User: What surface of the target does this binder cover? The target is a bacterial restriction endonuclease, and the binder is a 65-residue minibinder.

Target: MRDLPWTIEKLRALPPFEFENWAVIALGGIPNKVQVGDMGLDGRIFPVGTQPADKGSMFADDWFPIQVKQTDKVGRPDIDAFQAVMEREGENGRQRGFFVAFGYSEDAKRECAAFHKRTGRIIKLLTVQEILDEEHVQKMSLRRNGS

Starting binder: DEDEVEEYFEFYVEEYEERMGGEVSEEEYEALRPRFRRMYRTLVRYFPEFRDYFRERREAFRRRQ

Co-folded model of the target and the binder:
């Protein structure tokens, strides 16, 4: 018996570690094995199967951080912490990253825009609903093509 | 294009095998496919320039063959 489809209600009820793993896997990332004490990362996306691209490429990052929080309101402090993770290695740090939650404060959204202006680095703020909606759209597209 | 994405997946698996130093099992291959497809959709949806990235990686891989 395959599992029932995920819903907002089911995802709110998950233990936090399981919610974090769900979010990371839904984006195509690899979850962090450590349940506690991680440097603020819940997972990573690895777009290449071989050695990292040369530093001179616009695609120099060989992985993208994913941070997850099981809350309806991610605030500025949560964004500040994620920024620190992205900047940890200076010029060799992460240029793009993903945050997943049920919702974000206006201050969080405003800070991500300011961060981009200041550094060129991008934090994509995703909601659980957006992820579920994207999965639904993909399933409908496959059915239409298969018909 | 679904055929195009499947082709990118095939090159991704070949790169993965080179990094790991061995062939993936059929079970691993089938597990990698949906993860790759989710990753591809995520990157291309939120950073559209990644379509060019995957095309360039495929072309670079073909030149090494």
């Amino acid at each position: 018996m395959r599992d029932l489809p995920w819903t907002i209600e089911k995802l709110r009820a998950l233990p936090p570690f399981e919610f974090e793993n769900w979010a990371v896997i839904a984006l195509g990332g690899i979850p962090n094995k450590v349940q506690v004490g991680d440097m603020g990362l819940d997972g990573r996306i690895f777009p290449v199967g071989t050695q990292p691209a040369d530093k001179g490429s616009m695609f120099a990052d060989d992985w993208f951080p994913i941070q997850v929080k099981q809350t309806d309101k991610v605030g500025r402090p949560d964004i500040d912490a994620f920024q620190a993770v992205m900047e940890r290695e200076g010029e060799n740090g992460r240029q793009r990253g993903f945050f997943v939650a049920f919702g974000y404060s206006e201050d969080a959204k405003r800070e991500c825009a300011a961060f981009h202006k200041r550094t060129g680095r991008i934090i994509k703020l995703l909601t659980v609903q957006e992820i579920l909606d994207e999965e639904h759209v993909q399933k409908m597209s496959l059915r239409r093509n298969g018909s | 294009d679904e055929d195009e994405v499947e082709e990118y997946f095939e090159f991704y698996v070949e790169e993965y095998e080179e990094r790991m130093g061995g062939e993936v099992s059929e079970e691993e291959y089938e597990a990698l496919r949906p993860r790759f497809r989710r990753m591809y959709r995520t990157l291309v949806r939120y950073f559209p320039e990644f379509r060019d990235y995957f095309r360039e990686r495929r072309e670079a891989f073909r030149r090494r063959q």

Expert: It covers a largely hydrophobic patch of strands and loops, including target I45, P47, F64 and F98, bordered by the backbone around G28 and G49 and by charged R96, K124 and E134. The binder's second helix lies across it, flanked by the other two. All structures and binding effects here come from computation, not measurement.

User: The first round is E2→D + M39→K. Binder E2 has no steady contact, while M39 rests against target G28, I45 and P47. How well does this variant bind?

Expert: Probably less well than before. D2 hydrogen-bonds to target S141, and K39 to the backbone of target F46 and G49, but binder R35 and R38 lose contacts around target G28 and I25. Burying a charge may cost more than the new bonds repay.

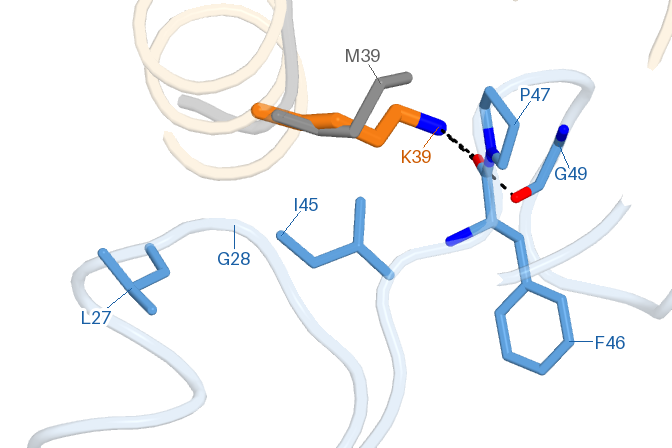
M39→K near target G28, I45, F46 and G49, with the old side chain gray, the new one orange and target residues blue. These views use one predicted model apiece and draw its polar contacts as dashes; the discussion ignores those that don't recur across predictions.

User: Back on the starting design, take Y46→H + E59→D. Binder Y46 lies on target F98, K124 and L126; E59 makes no lasting contact. Would it lose grip?

Expert: No, its predicted grip tightens, making this the best design so far. H46 keeps the same partners, D59 stays free, and binder R41 gains contact with target E134. A smaller polar ring may suit this partly charged edge, though neither mutation is tested alone.

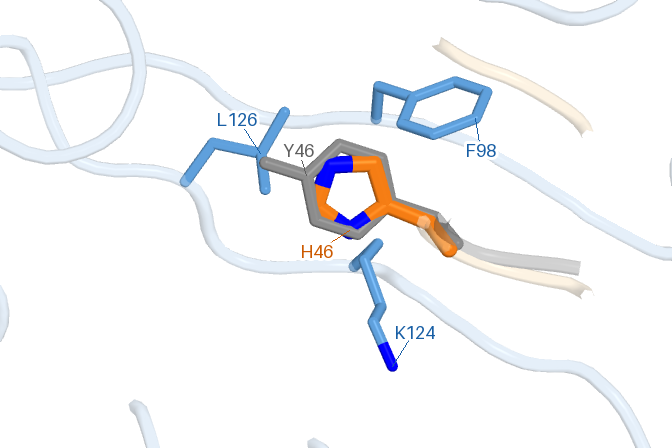
Y46→H beside target F98, K124 and L126.

User: Does adding M39→A + F50→M strengthen binding? Binder M39 touches target G28, I45 and P47, and F50 touches target F59 and F64.

Expert: Yes, predicted binding strengthens, and both carry forward. A39 touches only target G28 and M50 only target F64, but binder T42 now reaches target I45, and binder L43 reaches target P47. Less bulk plausibly lets the helix settle closer.

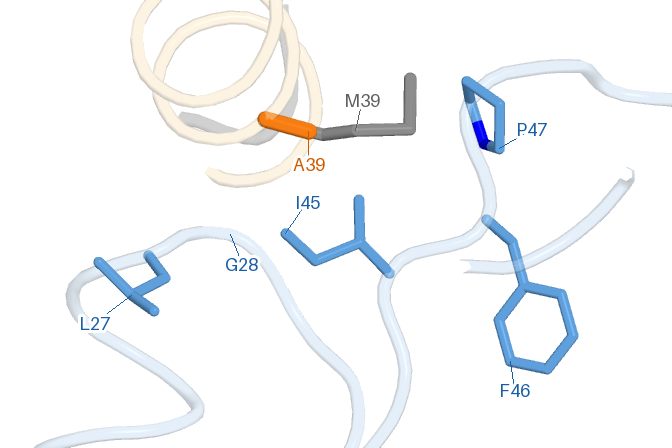
M39→A near target G28, I45 and P47.

User: Suppose F11→V + V44→T goes in next. Neither binder residue steadily touches the target. What happens?

Expert: Predicted binding increases, so this becomes the best design so far. Neither new residue reaches the target, and binder T42 loses target I45. The contacts don't explain the gain.

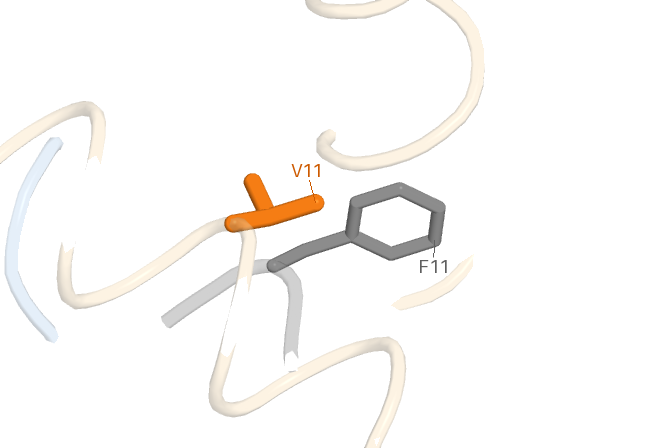
F11→V, with no target residue close enough to draw.

User: Is T42→L + F47→L worth pursuing? Binder T42 hydrogen-bonds to the backbone of target L27 and touches L27 and F98. Binder F47 nestles among target R96, F98, I122 and K124.

Expert: No, it is predicted to bind far worse. The binder shifts, L42 moves to target I131 and E134, and L47 keeps only target F98 and K124. Leucine lacks both threonine's hydroxyl and phenylalanine's broad ring, and either loss could be responsible.

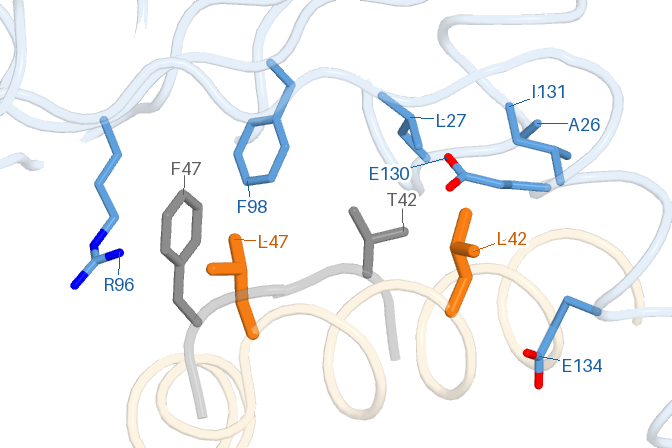
T42→L + F47→L amid target L27, R96, F98, I131 and E134.

User: Binder R38 grazes target I25 through G28, and A39 sits on target G28. Does R38→Q + A39→V undermine the best design so far?

Expert: Yes, predicted binding falls. Q38 hydrogen-bonds to the backbone of target A26, and V39 touches target G28, I45 and P47, but binder R35 loses target G28 and I30. Branched valine may prop the helix away from the loop.

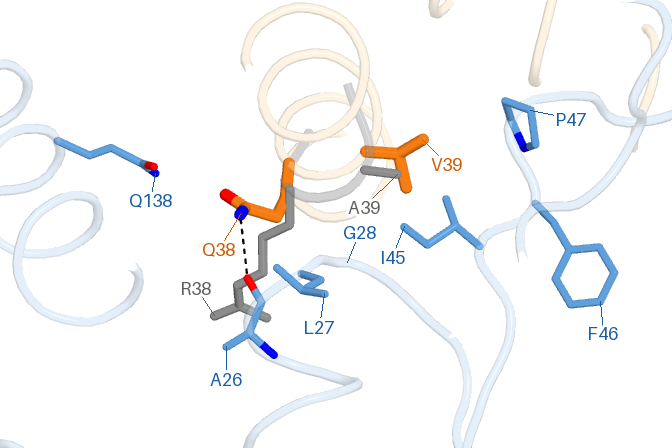
R38→Q + A39→V near target A26, G28, I45 and P47.

User: Binder E15 rests on target G49, and F47 fills its site between target R96, F98, I122 and K124. After E15→R + F47→S, how well does it bind?

Expert: Probably far less well. No reliable binding pose emerges, so there are no new contacts to read. Serine would leave the ring's site mostly empty, a plausible cause, though the charge reversal could also contribute.

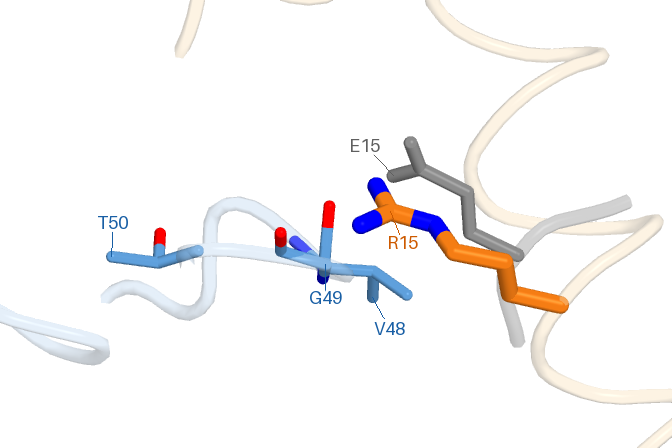
E15→R laid onto the earlier design's pose, near target V48, G49 and T50.

User: Would R41→S + L43→K loosen the grip? Binder R41 touches target Q138, and L43 sits among target I45, P47, F64 and F98.

Expert: Yes, the modelled grip loosens greatly, and the binder shifts. S41 loses contact. K43 keeps target I45 and F64 and hydrogen-bonds to the backbone of target D62, but gives up P47 and F98. A charge probably fits poorly in this hydrophobic center.

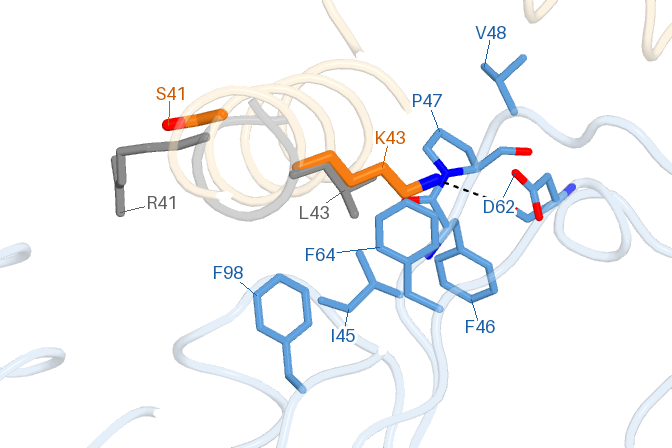
R41→S + L43→K, with target I45, P47, D62, F64 and F98.

User: Does R38→E + L43→M strengthen binding? Binder R38 skims target I25 through G28, and L43 holds those same hydrophobic partners.

Expert: No, predicted binding gets much weaker, with the binder displaced. E38 touches target G28, while M43, like lysine, keeps target I45 and F64 but loses P47 and F98. Leucine's branched shape may matter as well as its hydrophobicity, though E38 clouds the comparison.

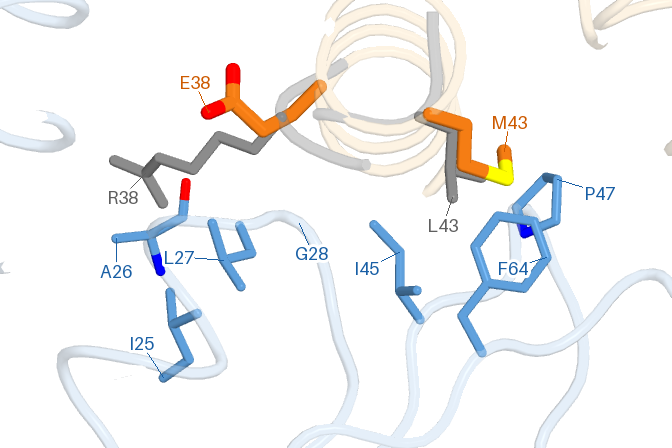
R38→E + L43→M near target G28, I45, P47 and F64.

User: What happens with E49→Y + R64→M? Binder E49 now only brushes target F59 and R96, and binder R64 has no steady partner.

Expert: Predicted binding stays put, and neither mutation is kept. Y49 brushes target F64 and R96, and M64 stays free. A hydrogen bond from binder H46 to target E134 disappears, apparently at little cost.

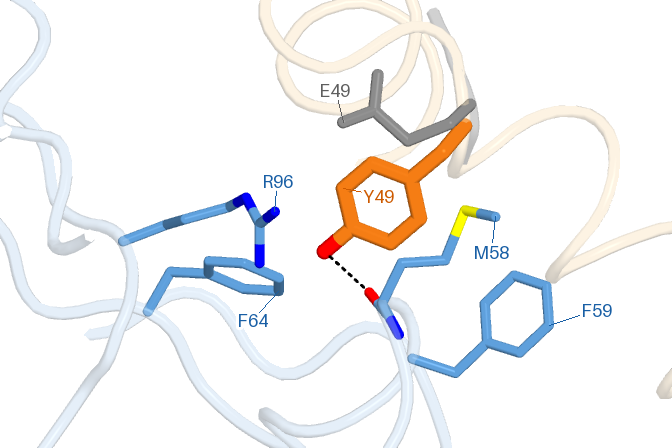
E49→Y near target F59, F64 and R96.

User: Is Y12→V + R38→L + A39→L worth pursuing? Binder Y12 lies on target P47 and V48, R38 grazes target I25 through G28, and A39 meets target G28.

Expert: No, predicted binding is far worse, with no dependable pose. Leucine may crowd the spot where alanine fits, and valine may fall short of tyrosine's partners, but the effects can't be separated.

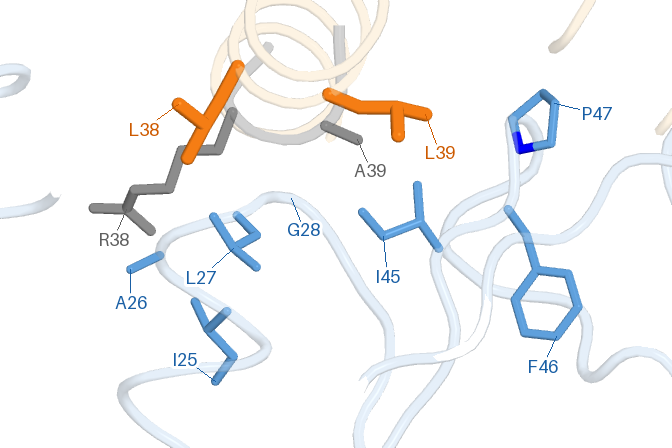
R38→L + A39→L near target A26, G28, I45 and P47.

User: Does E2→K + F54→Y undermine anything? Binder E2 just reaches target L142, and F54 leans on target P47.

Expert: No, it keeps pace in the predictions, without replacing the best design so far. K2 has no steady contact. Y54 stays on target P47 and adds a hydrogen bond to its backbone, perhaps gaining little because water can supply the same bond.

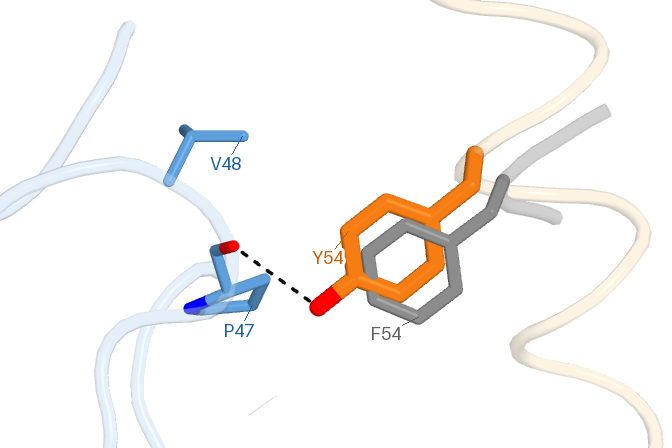
F54→Y beside target P47 and V48.

User: Binder R38 lightly touches target I25 through G28, and R57 lies on target V48. How well does R38→E + R57→L bind?

Expert: Probably less well. E38 touches target A26 and G28, and L57 keeps target V48, but binder R35 loses target G28 and binder E15 loses target G49. Glutamate may be unwelcome near the target's backbone carbonyls. The drop is milder than with R38→E + L43→M, hinting that methionine added its own penalty.

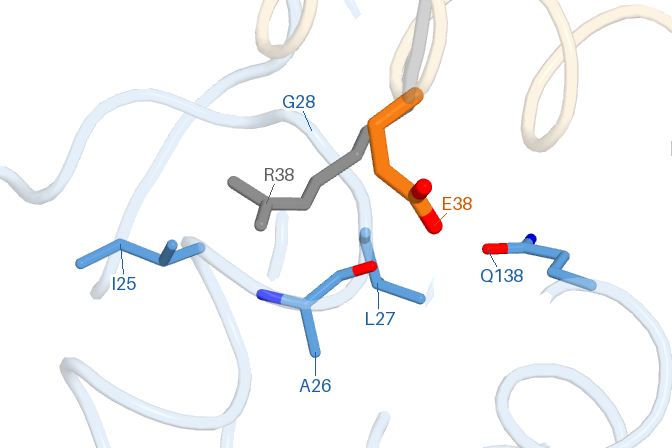
R38→E near target I25, A26, L27 and G28.

User: Would D3→E + E23→P + P34→V cost any grip? None of these binder residues has a steady target contact.

Expert: No, the predicted grip tightens, giving a new best design so far. The replacements also stay off the target, so contacts offer no explanation. Adding proline to a loop and removing it from the second helix might steady the binder's fold.

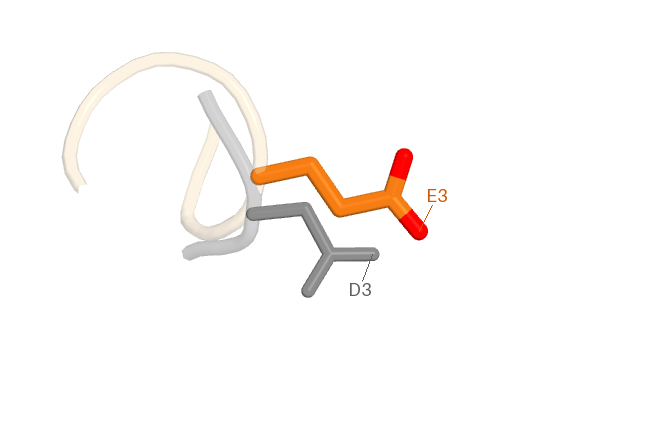
D3→E, with no target residue within drawing range.

User: On that design, does R38→Q + F54→K + R57→Q strengthen binding? Binder R38 touches target G28, F54 touches target P47, and R57 touches target V48.

Expert: No, it is predicted to be much weaker. Q38 again bonds to the backbone of target A26, but K54 and Q57 merely graze target V48. The binder shifts, and its first helix loses contacts with target P47, G49 and T50. Losing the ring over that proline may destabilize this whole side.

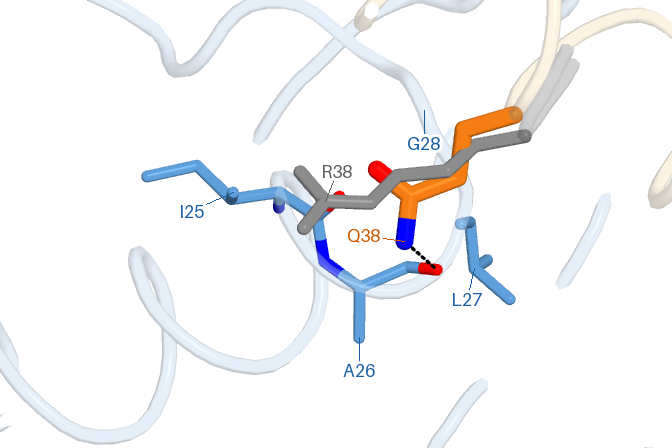
R38→Q beside target A26, L27 and G28.

User: What about R19→G + M20→Q? Binder R19 hydrogen-bonds to the backbone of target G49, while M20 has no lasting partner.

Expert: Predicted binding holds level, and the pair isn't adopted. Neither new residue steadily touches the target, suggesting that this peripheral hydrogen bond is dispensable.

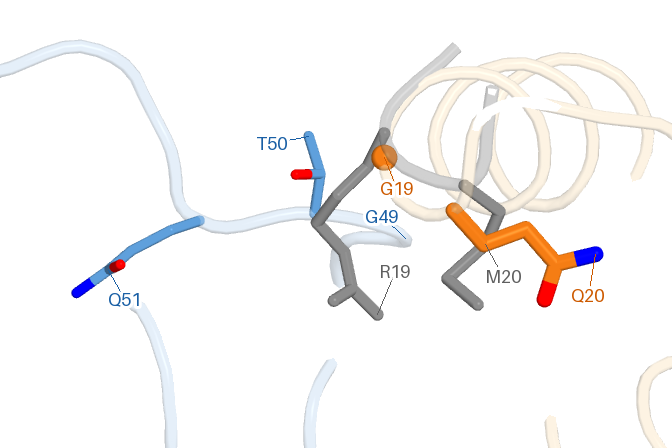
R19→G + M20→Q near target G49, T50 and Q51.

User: Is E14→A + S25→T worth pursuing? Neither binder residue makes steady contact.

Expert: Not for binding, which is predicted to be about unchanged. Both replacements remain off the interface, and neither carries forward.

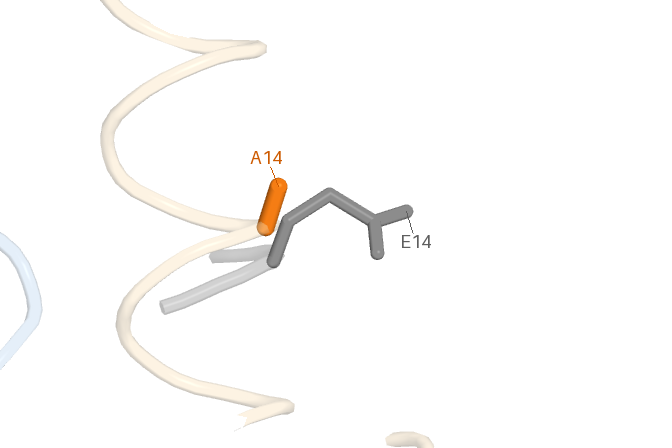
E14→A, with no target residue near enough to show.

User: Which design is best overall?

Expert: The one carrying D3→E + F11→V + E23→P + P34→V + M39→A + V44→T + Y46→H + F50→M + E59→D. It is predicted to bind far better than the start, with a confidently modelled interface.

Final binder: DEEEVEEYFEVYVEEYEERMGGPVSEEEYEALRVRFRRAYRTLTRHFPEMRDYFRERRDAFRRRQ

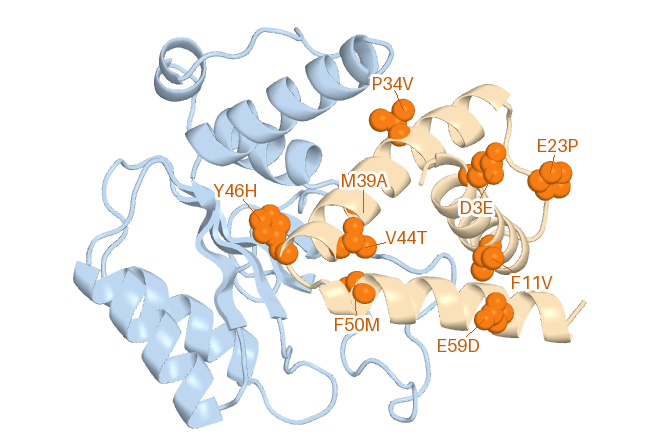
The whole final complex, with the target pale blue, the binder pale orange and side chains that differ from the start as orange spheres.

User: So what does this target want from a binder?

Expert: The predictions favor a close hydrophobic fit, though mutations came in groups, so individual roles are inferred. At the center, they favor leucine at binder 43 against target I45, P47, F64 and F98, phenylalanine at binder 47 between target R96, F98, I122 and K124, and threonine at binder 42 bonding to the backbone of target L27.

Around these, they favor small alanine at binder 39 over target G28, histidine at binder 46 on target F98, K124 and L126, and methionine at binder 50 on target F64. Aromatic rings at binder 12 and 54 cover target P47. Binder R45 keeps a salt bridge to target E134, though no round tests it, and every variant replacing binder R38 fares worse.

They disfavor lysine at binder 39 or 43, bulk at 39, and giving up the rings at 12, 47 or 54. Extra hydrogen bonds bring no clear predicted gain, while some changes away from the interface do.